User: The target is a putative peptidoglycan binding protein from Actinomycetes.

Target sequence: MAAALNLGTSGPAEANTHVGVLGDCYGCINHGHGVWCVQHMLNVLGYHAGAEDSLFGPKTSDAVRLFQQDNVNGRPDGFVGPVTGTILLDTWQDTGHNNGWGGYCGKYLPTTHN

Starting nanobody, numbered sequentially: QVQLVETGGGSVQAGDSLTLSCAASERIDSFTIMGWYRQVPGKEREPVAALIITIDDTNYADSVEGRFTISRDNAKNTMYLRMSSLKPEDTAVYYCAAELRTRSGEYYEYWGQGTQVTVSS

In silico complex, binder last:
Amino acid sequence: MAAALNLGTSGPAEANTHVGVLGDCYGCINHGHGVWCVQHMLNVLGYHAGAEDSLFGPKTSDAVRLFQQDNVNGRPDGFVGPVTGTILLDTWQDTGHNNGWGGYCGKYLPTTHN
Amino acid sequence: QVQLVETGGGSVQAGDSLTLSCAASERIDSFTIMGWYRQVPGKEREPVAALIITIDDTNYADSVEGRFTISRDNAKNTMYLRMSSLKPEDTAVYYCAAELRTRSGEYYEYWGQGTQVTVSS
Repeated sequence: MAAALNLGTSGPAEANTHVGVLGDCYGCINHGHGVWCVQHMLNVLGYHAGAEDSLFGPKTSDAVRLFQQDNVNGRPDGFVGPVTGTILLDTWQDTGHNNGWGGYCGKYLPTTHN
Repeated sequence: QVQLVETGGGSVQAGDSLTLSCAASERIDSFTIMGWYRQVPGKEREPVAALIITIDDTNYADSVEGRFTISRDNAKNTMYLRMSSLKPEDTAVYYCAAELRTRSGEYYEYWGQGTQVTVSS
């Protein structure tokens, strides 16, 4: 329903600069709540990230690249680092969805600020 | 159309327990995520607990961790929030919410009407 008028201190509590890069790459986080959040958000946004199983696979990587092509400056790499994570949360919030910066997913995605 | 109906709210004293129920008109397994949110007048609605259906896992806001438990009974199409060790700052209108993805890939968000929880010191 309608959001409250006062957002308070939602930014720093939702930001997470210590969350590692999500992806199927060497040293990346490839499972868990952050991956579920990427899959869910991309599916809702129309990028077809595959099953929302919290396992970062080829469909999830492809969906991240398509999202990056549309929304993120630079070369799409299919990984969710701090820049992609921030833009995904901003896009999610701007389209009126819950579970973004002030919700469940804000603490599980890498972002450019804490 | 999905309907969510909260029950179980009321007035209690600090330290008491209370269990909220959210009866859904659909099977719990048809949702992607369900959860409880709360709102204090003049403040933004905030998440309390989430049931991430597709991976069968749960999450809690830091302020309620260890005191609140989200659960479900699939046979009754009902989600619960058991609230223990209640504090005056838990006073709010509590809403259940659920997200459903249609077979065409459309996303719909459903909310209950809300139930008041008041915790007196």

Expert: All structures and outcomes here are computed predictions, with no measured affinities behind them.

User: The first trial is I52D/Y107L. The binder's I52, in CDR2, packs on target W36 and Y104, and its Y107, in CDR3, on target V44. How does this variant fare against the starting design?

Expert: It is predicted to fare far worse, with no reliable pose, so the start remains the parent. Burying a charged aspartate against two aromatic rings is probably costly, though the two changes cannot be separated.

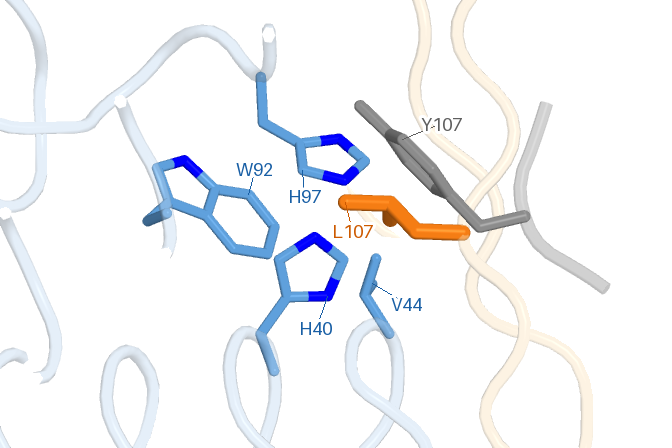
Y107L, laid onto the earlier pose near target H40, V44, W92 and H97, with the old side chain gray, the new one orange and target residues blue. Here and below, any dashes link polar atoms that lie close in one sampled model; the text counts only contacts that most of the models share.

User: In T54G/R101I, the binder's T54 in CDR2 hydrogen-bonds to target W36 and the backbone of E52, while its R101 in CDR3 only grazes target N43 and E52. Does the variant lose or gain affinity?

Expert: It loses a great deal of predicted affinity and is dropped. No convincing complex forms. Glycine lacks threonine's hydroxyl, a plausible cause, but R101I could contribute.

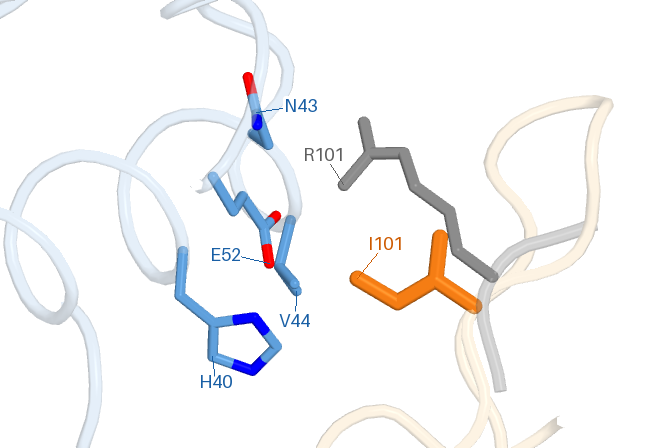
R101I with target H40, N43, V44 and E52.

User: T54V alone changes that same hydrogen-bonding threonine. Is it a stronger or weaker binder than the parent?

Expert: Much weaker in prediction, again without a dependable pose, so T54 stays. Valine has nearly the same shape but a methyl in place of the hydroxyl, which suggests that the hydrogen bonds anchor the loop.

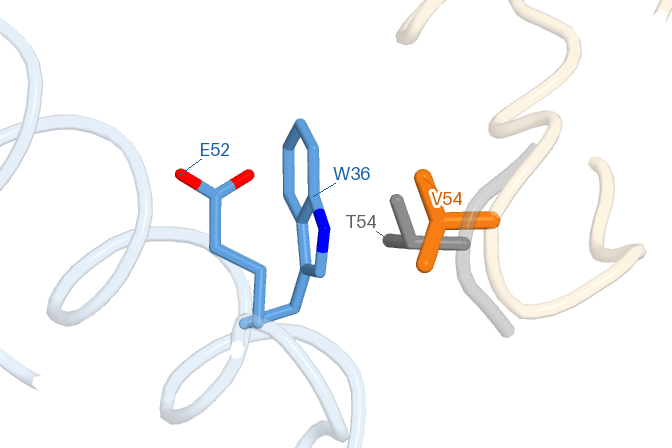
T54V with target W36 and E52.

User: Next is T32Q/R101L. The binder's T32, in CDR1, brushes target W36, H40 and E52, and R101 has its faint contacts with target N43 and E52. Does this compromise binding?

Expert: It doesn't; it greatly strengthens predicted binding and becomes the parent. Q32 packs on target H40 and L101 on target N43, while binder Y37 and E99 gain contacts with target W101. Two marginal contacts become firm, which probably explains the gain, though neither change can be credited alone.

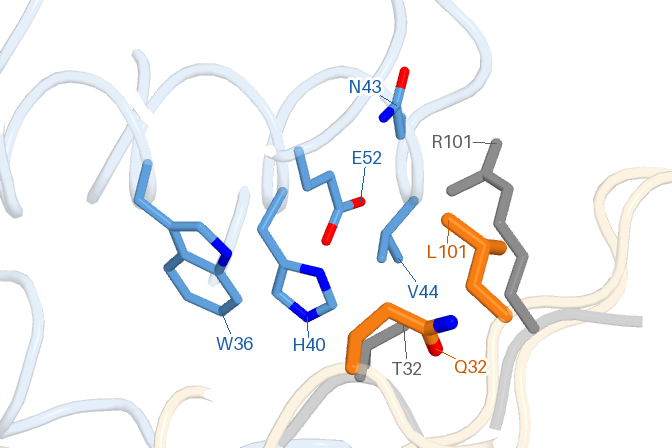
T32Q/R101L with target W36, H40, N43, V44 and E52.

User: Is Q32H, which replaces the glutamine lying against target H40, bad news for binding?

Expert: Yes, the prediction is worse, and Q32 is kept. Histidine packs on and hydrogen-bonds to target E52 instead of resting on H40. The new bond apparently does not repay the lost packing.

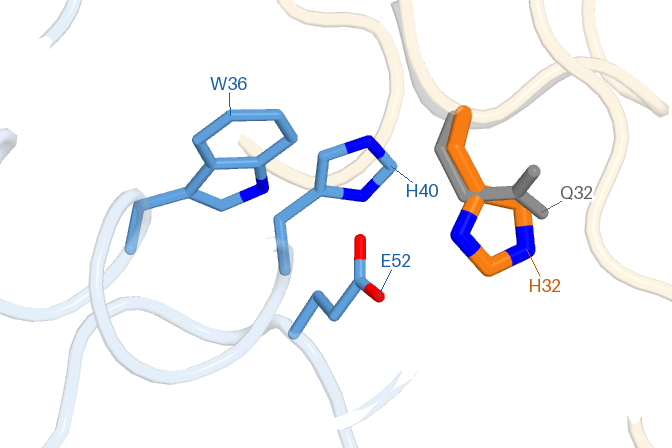
Q32H with target W36, H40 and E52.

User: In I33K/I55V, the binder's I33 in CDR1 contacts target W36, W101 and Y104, and its I55 in CDR2 contacts target W36, D53 and S54. Is the variant tighter or looser than the parent?

Expert: Far looser, as modelled, and it is discarded. It has no credible pose. Lysine brings charge into an aromatic patch and valine shortens a contact with W36, so either could be responsible.

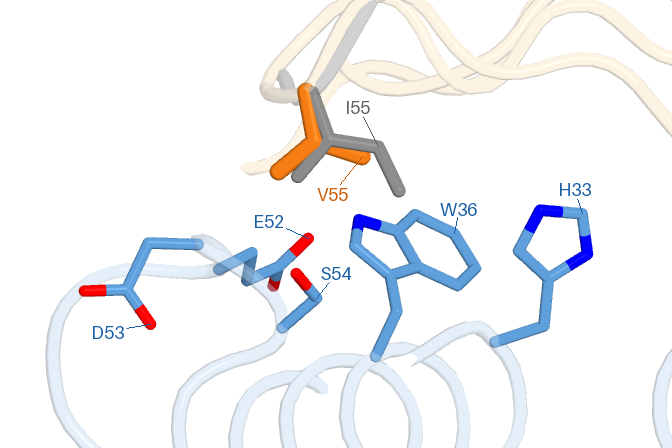
I55V, laid onto the earlier pose, with target H33, W36, D53 and S54.

User: The binder's E99, in CDR3, hydrogen-bonds to target H40 and W101 and also packs on the latter. How does E99V fare?

Expert: Far worse in the prediction, so E99 stays. Valine still touches W101, but both hydrogen bonds disappear and the binder shifts. The carboxylate seems to hold the loop in place in a way that nonpolar contact cannot.

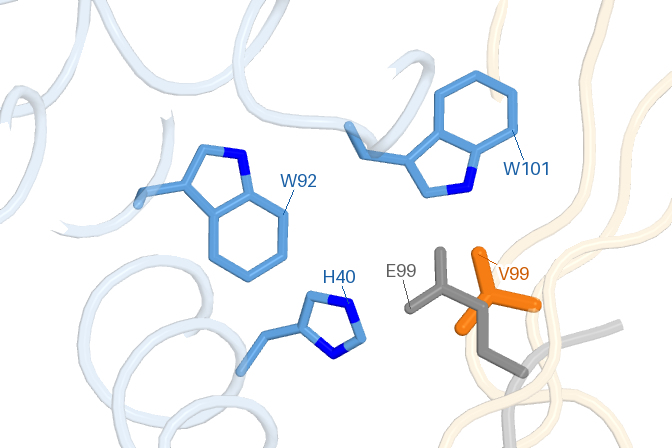
E99V with target H40, W92 and W101.

User: S104G/E109F changes two CDR3 residues. S104 has no lasting target contact, and E109 by now only skims target H97 through G100. Is affinity lost or gained?

Expert: Predicted affinity is gained, and this becomes the parent. F109 packs on target N98 and G104 stays out of contact, while binder I33 and Y37 lose their packing on target W101, and Y37 on G100 too. The ring may offer N98 a broader surface, but a more flexible loop from the glycine could also help.

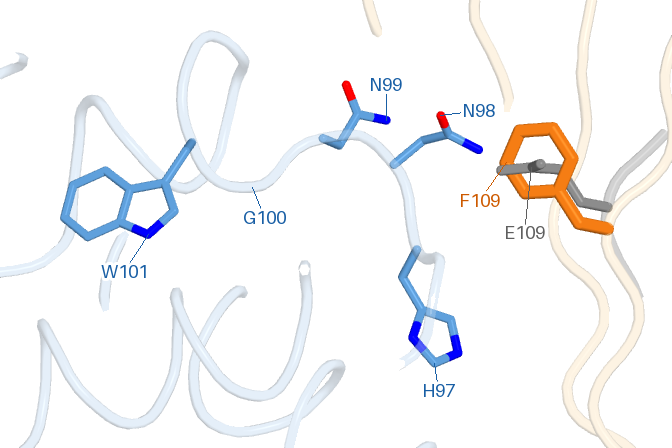
E109F with target H97, N98, N99, G100 and W101.

User: For I33N/D57G, the binder's I33 now packs on target W36 and Y104, and its D57 in CDR2 touches and hydrogen-bonds to target H33. Stronger or weaker?

Expert: It is expected to be much weaker and is set aside. N33 keeps W36 but loses Y104, and G57 makes no consistent contact. Reduced hydrophobic packing and the missing bond to H33 may both matter.

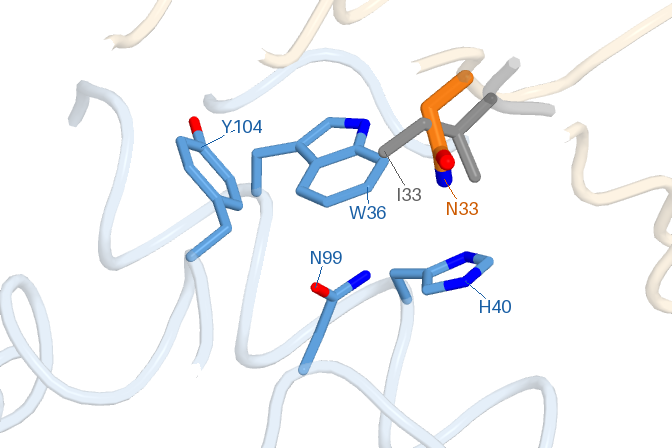
I33N with target W36, H40, N99 and Y104.

User: In Y107F/F109L, the binder's Y107 lies against target V44 and H97, and its F109 against target N98. Is binding compromised?

Expert: Yes, predicted binding is compromised, and the parent stands. F107 keeps both partners, but L109 moves to target N99 and the pose shifts. Binder Y37 loses its hydrogen bond to N99 while gaining target W101, and binder D57 stops packing on target H33. The smaller leucine may prompt this, but the pair leaves the cause open.

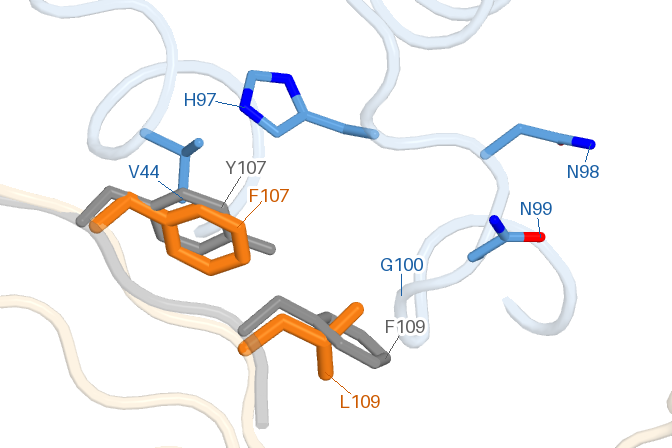
Y107F/F109L with target V44, H97, N98 and N99.

User: I55M changes the isoleucine that sits on target W36, D53 and S54. Is that bad news?

Expert: Yes, very bad news for predicted binding, so I55 stays. Methionine keeps W36 and S54 but trades D53 for target H33, and the binder moves. Its T54 loses the bond to the target E52 backbone, its Y37 the bond to N99, and its I33 the contact with Y104. The longer, unbranched chain probably fits poorly and displaces its neighbours.

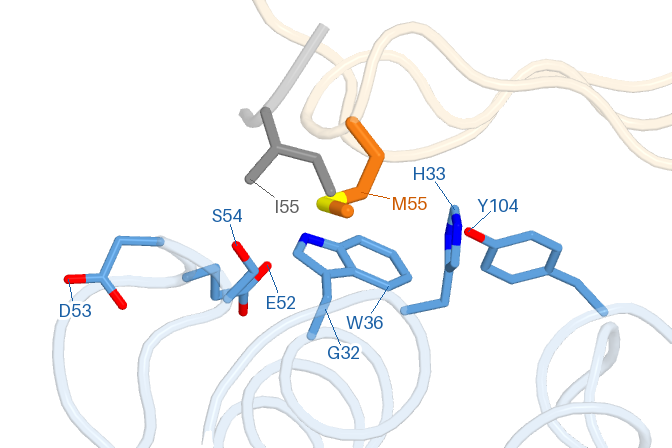
I55M with target H33, W36, D53 and S54.

User: The binder's A50, in CDR2, makes no regular contact with the target. Is A50F tighter or looser?

Expert: Tighter in prediction, and it becomes the parent. F50 packs on target N99, and the binder's framework P47 gains packing on target G103, although its Y37 loses the hydrogen bond to N99. Engaging a residue that alanine cannot reach is the likely benefit.

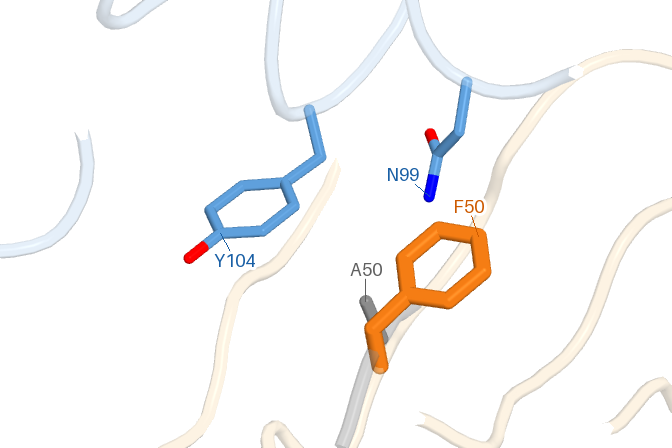
A50F with target N99 and Y104.

User: How does I55L/L101E fare? The binder's I55 contacts target W36, D53 and S54, and its L101 rests on target N43.

Expert: It is predicted to fare far worse and is not kept. No trustworthy pose emerges. Leucine branches differently from isoleucine, and glutamate brings negative charge near target E52, so there are two suspects.

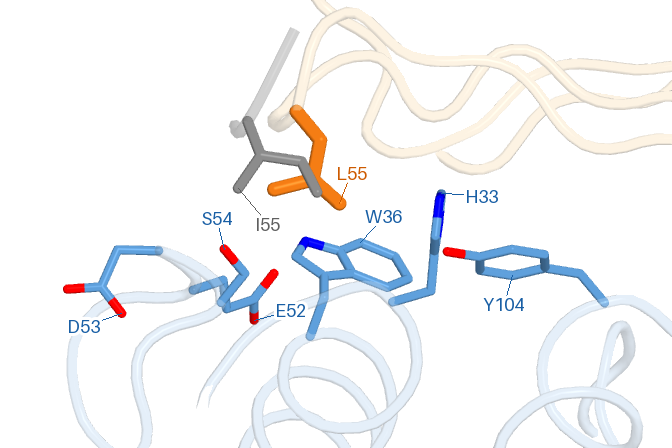
I55L with target H33, W36, D53 and S54.

User: With L101E alone, replacing the leucine on target N43, is affinity lost or gained?

Expert: Much of the predicted affinity is lost, so L101 stays. E101 has no stable contact, perhaps because target E52 repels it. Binder Y107 leaves target H97 and picks up H40, N43 and E52, while binder N59 loses its bond to target Y108 and binder F109 its packing on N98. This change could account for the previous trial by itself, leaving the effect of I55L unknown.

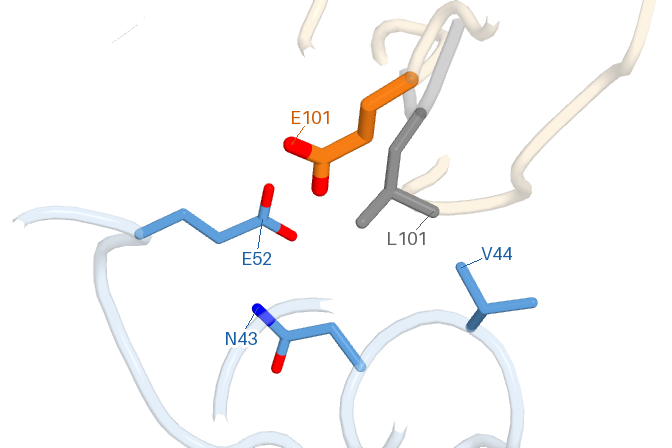
L101E with target N43, V44 and E52.

User: F50S replaces the ring that packs on target N99. Stronger or weaker?

Expert: Neither; it is predicted to be about on par, and the parent keeps F50. Serine hydrogen-bonds to N99, and binder N59 gains a hydrogen bond to target K107. Contact with N99 seems to count for more than bulk, whether it comes from a ring or a hydroxyl.

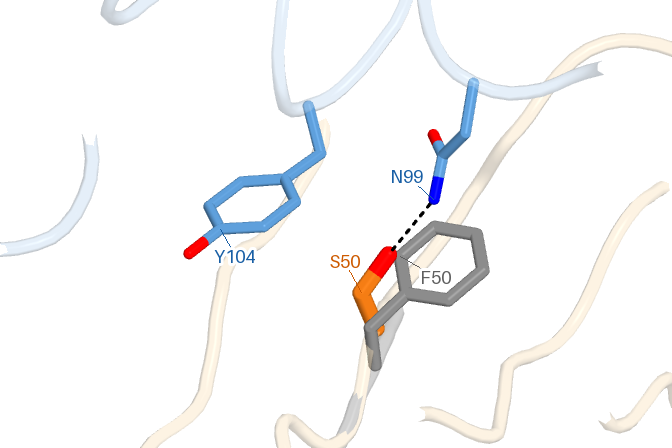
F50S with target N99 and Y104.

User: Does Y107F alone compromise binding? That tyrosine packs on target V44 and H97.

Expert: Yes, computed binding weakens, so Y107 is retained. Phenylalanine keeps both contacts. Binder P47 and E99 lose packing on target G103 and H40, respectively, while binder F50 and N59 gain contacts with target Y104 and K107. The hydroxyl seems to matter, but the contacts don't show why. This also means F109L need not be to blame in the earlier pair.

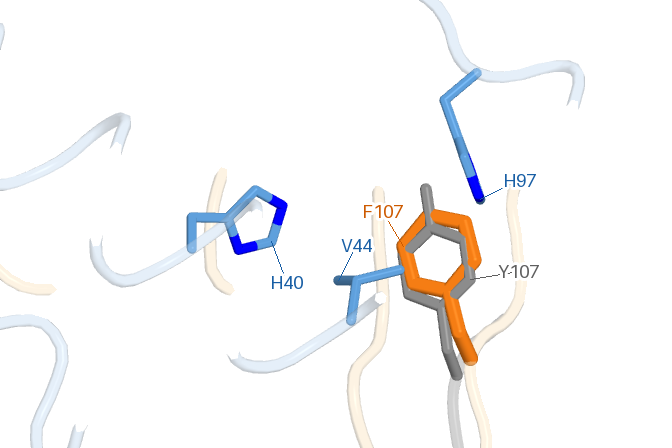
Y107F with target H40, V44 and H97.

User: Is I55F bad news, given that the isoleucine lies on target W36, D53 and S54?

Expert: Yes, the prediction is far worse, and I55 remains. Like methionine, phenylalanine exchanges D53 for target H33 and shifts the pose. Binder T54 again loses its bond to the target E52 backbone, and binder I33 slides from target Y104 to H40. New framework contacts with target N98 do not compensate. The site appears to need isoleucine's compact shape.

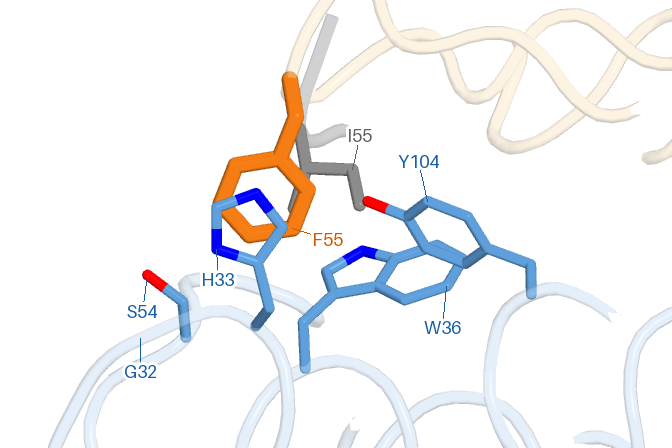
I55F with target H33, W36, S54 and Y104, the old binder laid onto the new pose.

User: In Q32Y/T54K, the binder's Q32 now packs on target H40 and E52, and its T54 hydrogen-bonds to target W36 and the backbone of E52, which it also packs against. Tighter or looser?

Expert: Far looser in prediction, with no well-defined pose, and it is dropped. Lysine probably cannot reproduce threonine's short hydrogen bonds, consistent with the other changes at 54. The tyrosine's share is unknown.

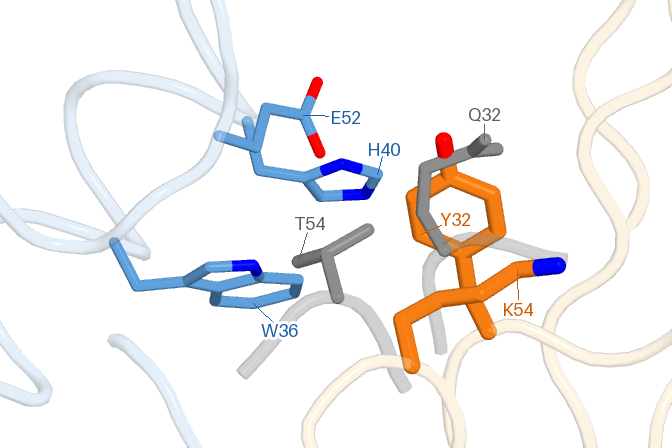
Q32Y/T54K with target W36, H40 and E52.

User: The binder's N59, in CDR2, packs on target Y104 and hydrogen-bonds to target Y108. How does N59T fare?

Expert: It is predicted to fare worse, so N59 stays. Threonine retains both interactions, and binder Y37 and F50 even gain contacts with target N99 and Y104. The contacts do not explain the loss.

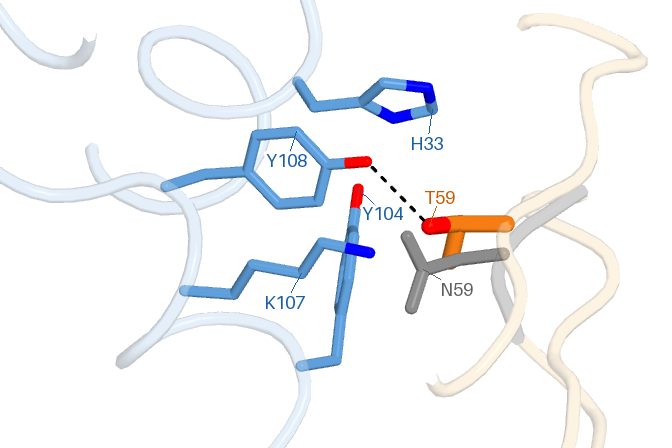
N59T with target H33, Y104, K107 and Y108.

User: Which design is best overall, and what does this target want from a binder?

Expert: The best carries T32Q/A50F/R101L/S104G/E109F. It is predicted to bind far better than the start, with a confidently modelled interface.

Final sequence: QVQLVETGGGSVQAGDSLTLSCAASERIDSFQIMGWYRQVPGKEREPVAFLIITIDDTNYADSVEGRFTISRDNAKNTMYLRMSSLKPEDTAVYYCAAELLTRGGEYYFYWGQGTQVTVSS

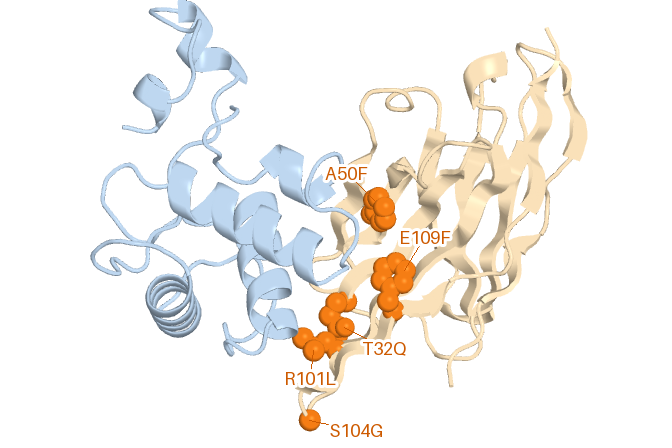
The final complex, with the target pale blue, the binder pale orange and side chains that differ from the start as orange spheres.

The predictions favor a close fit around target W36. Binder I33 and I52 cover it and target Y104, although both were changed only in pairs. Binder position 55 favors isoleucine over methionine or phenylalanine, and position 54 favors threonine, whose hydroxyl bonds to target W36 and the E52 backbone.

Around target H40, they favor glutamine at binder position 32 and a hydrogen-bonding glutamate at 99. Nearby, leucine at binder 101 suits target N43, and tyrosine at binder 107 suits target V44 and H97. Binder 50 can engage target N99 with either phenylalanine or serine, and phenylalanine at binder 109, favored together with G104, covers target N98. At the edge, asparagine at binder 59 meets target Y104 and Y108, binder D57 touches target H33, and the framework Y60 backbone and D62 side chain hold target K107.

The predictions argue against removing the hydroxyl at binder 54 or 107, losing the hydrogen bonds at 99, enlarging 55 or placing an acid at 101. More tentatively, they disfavor charge at binder 33 and 52, against the target's aromatic patch.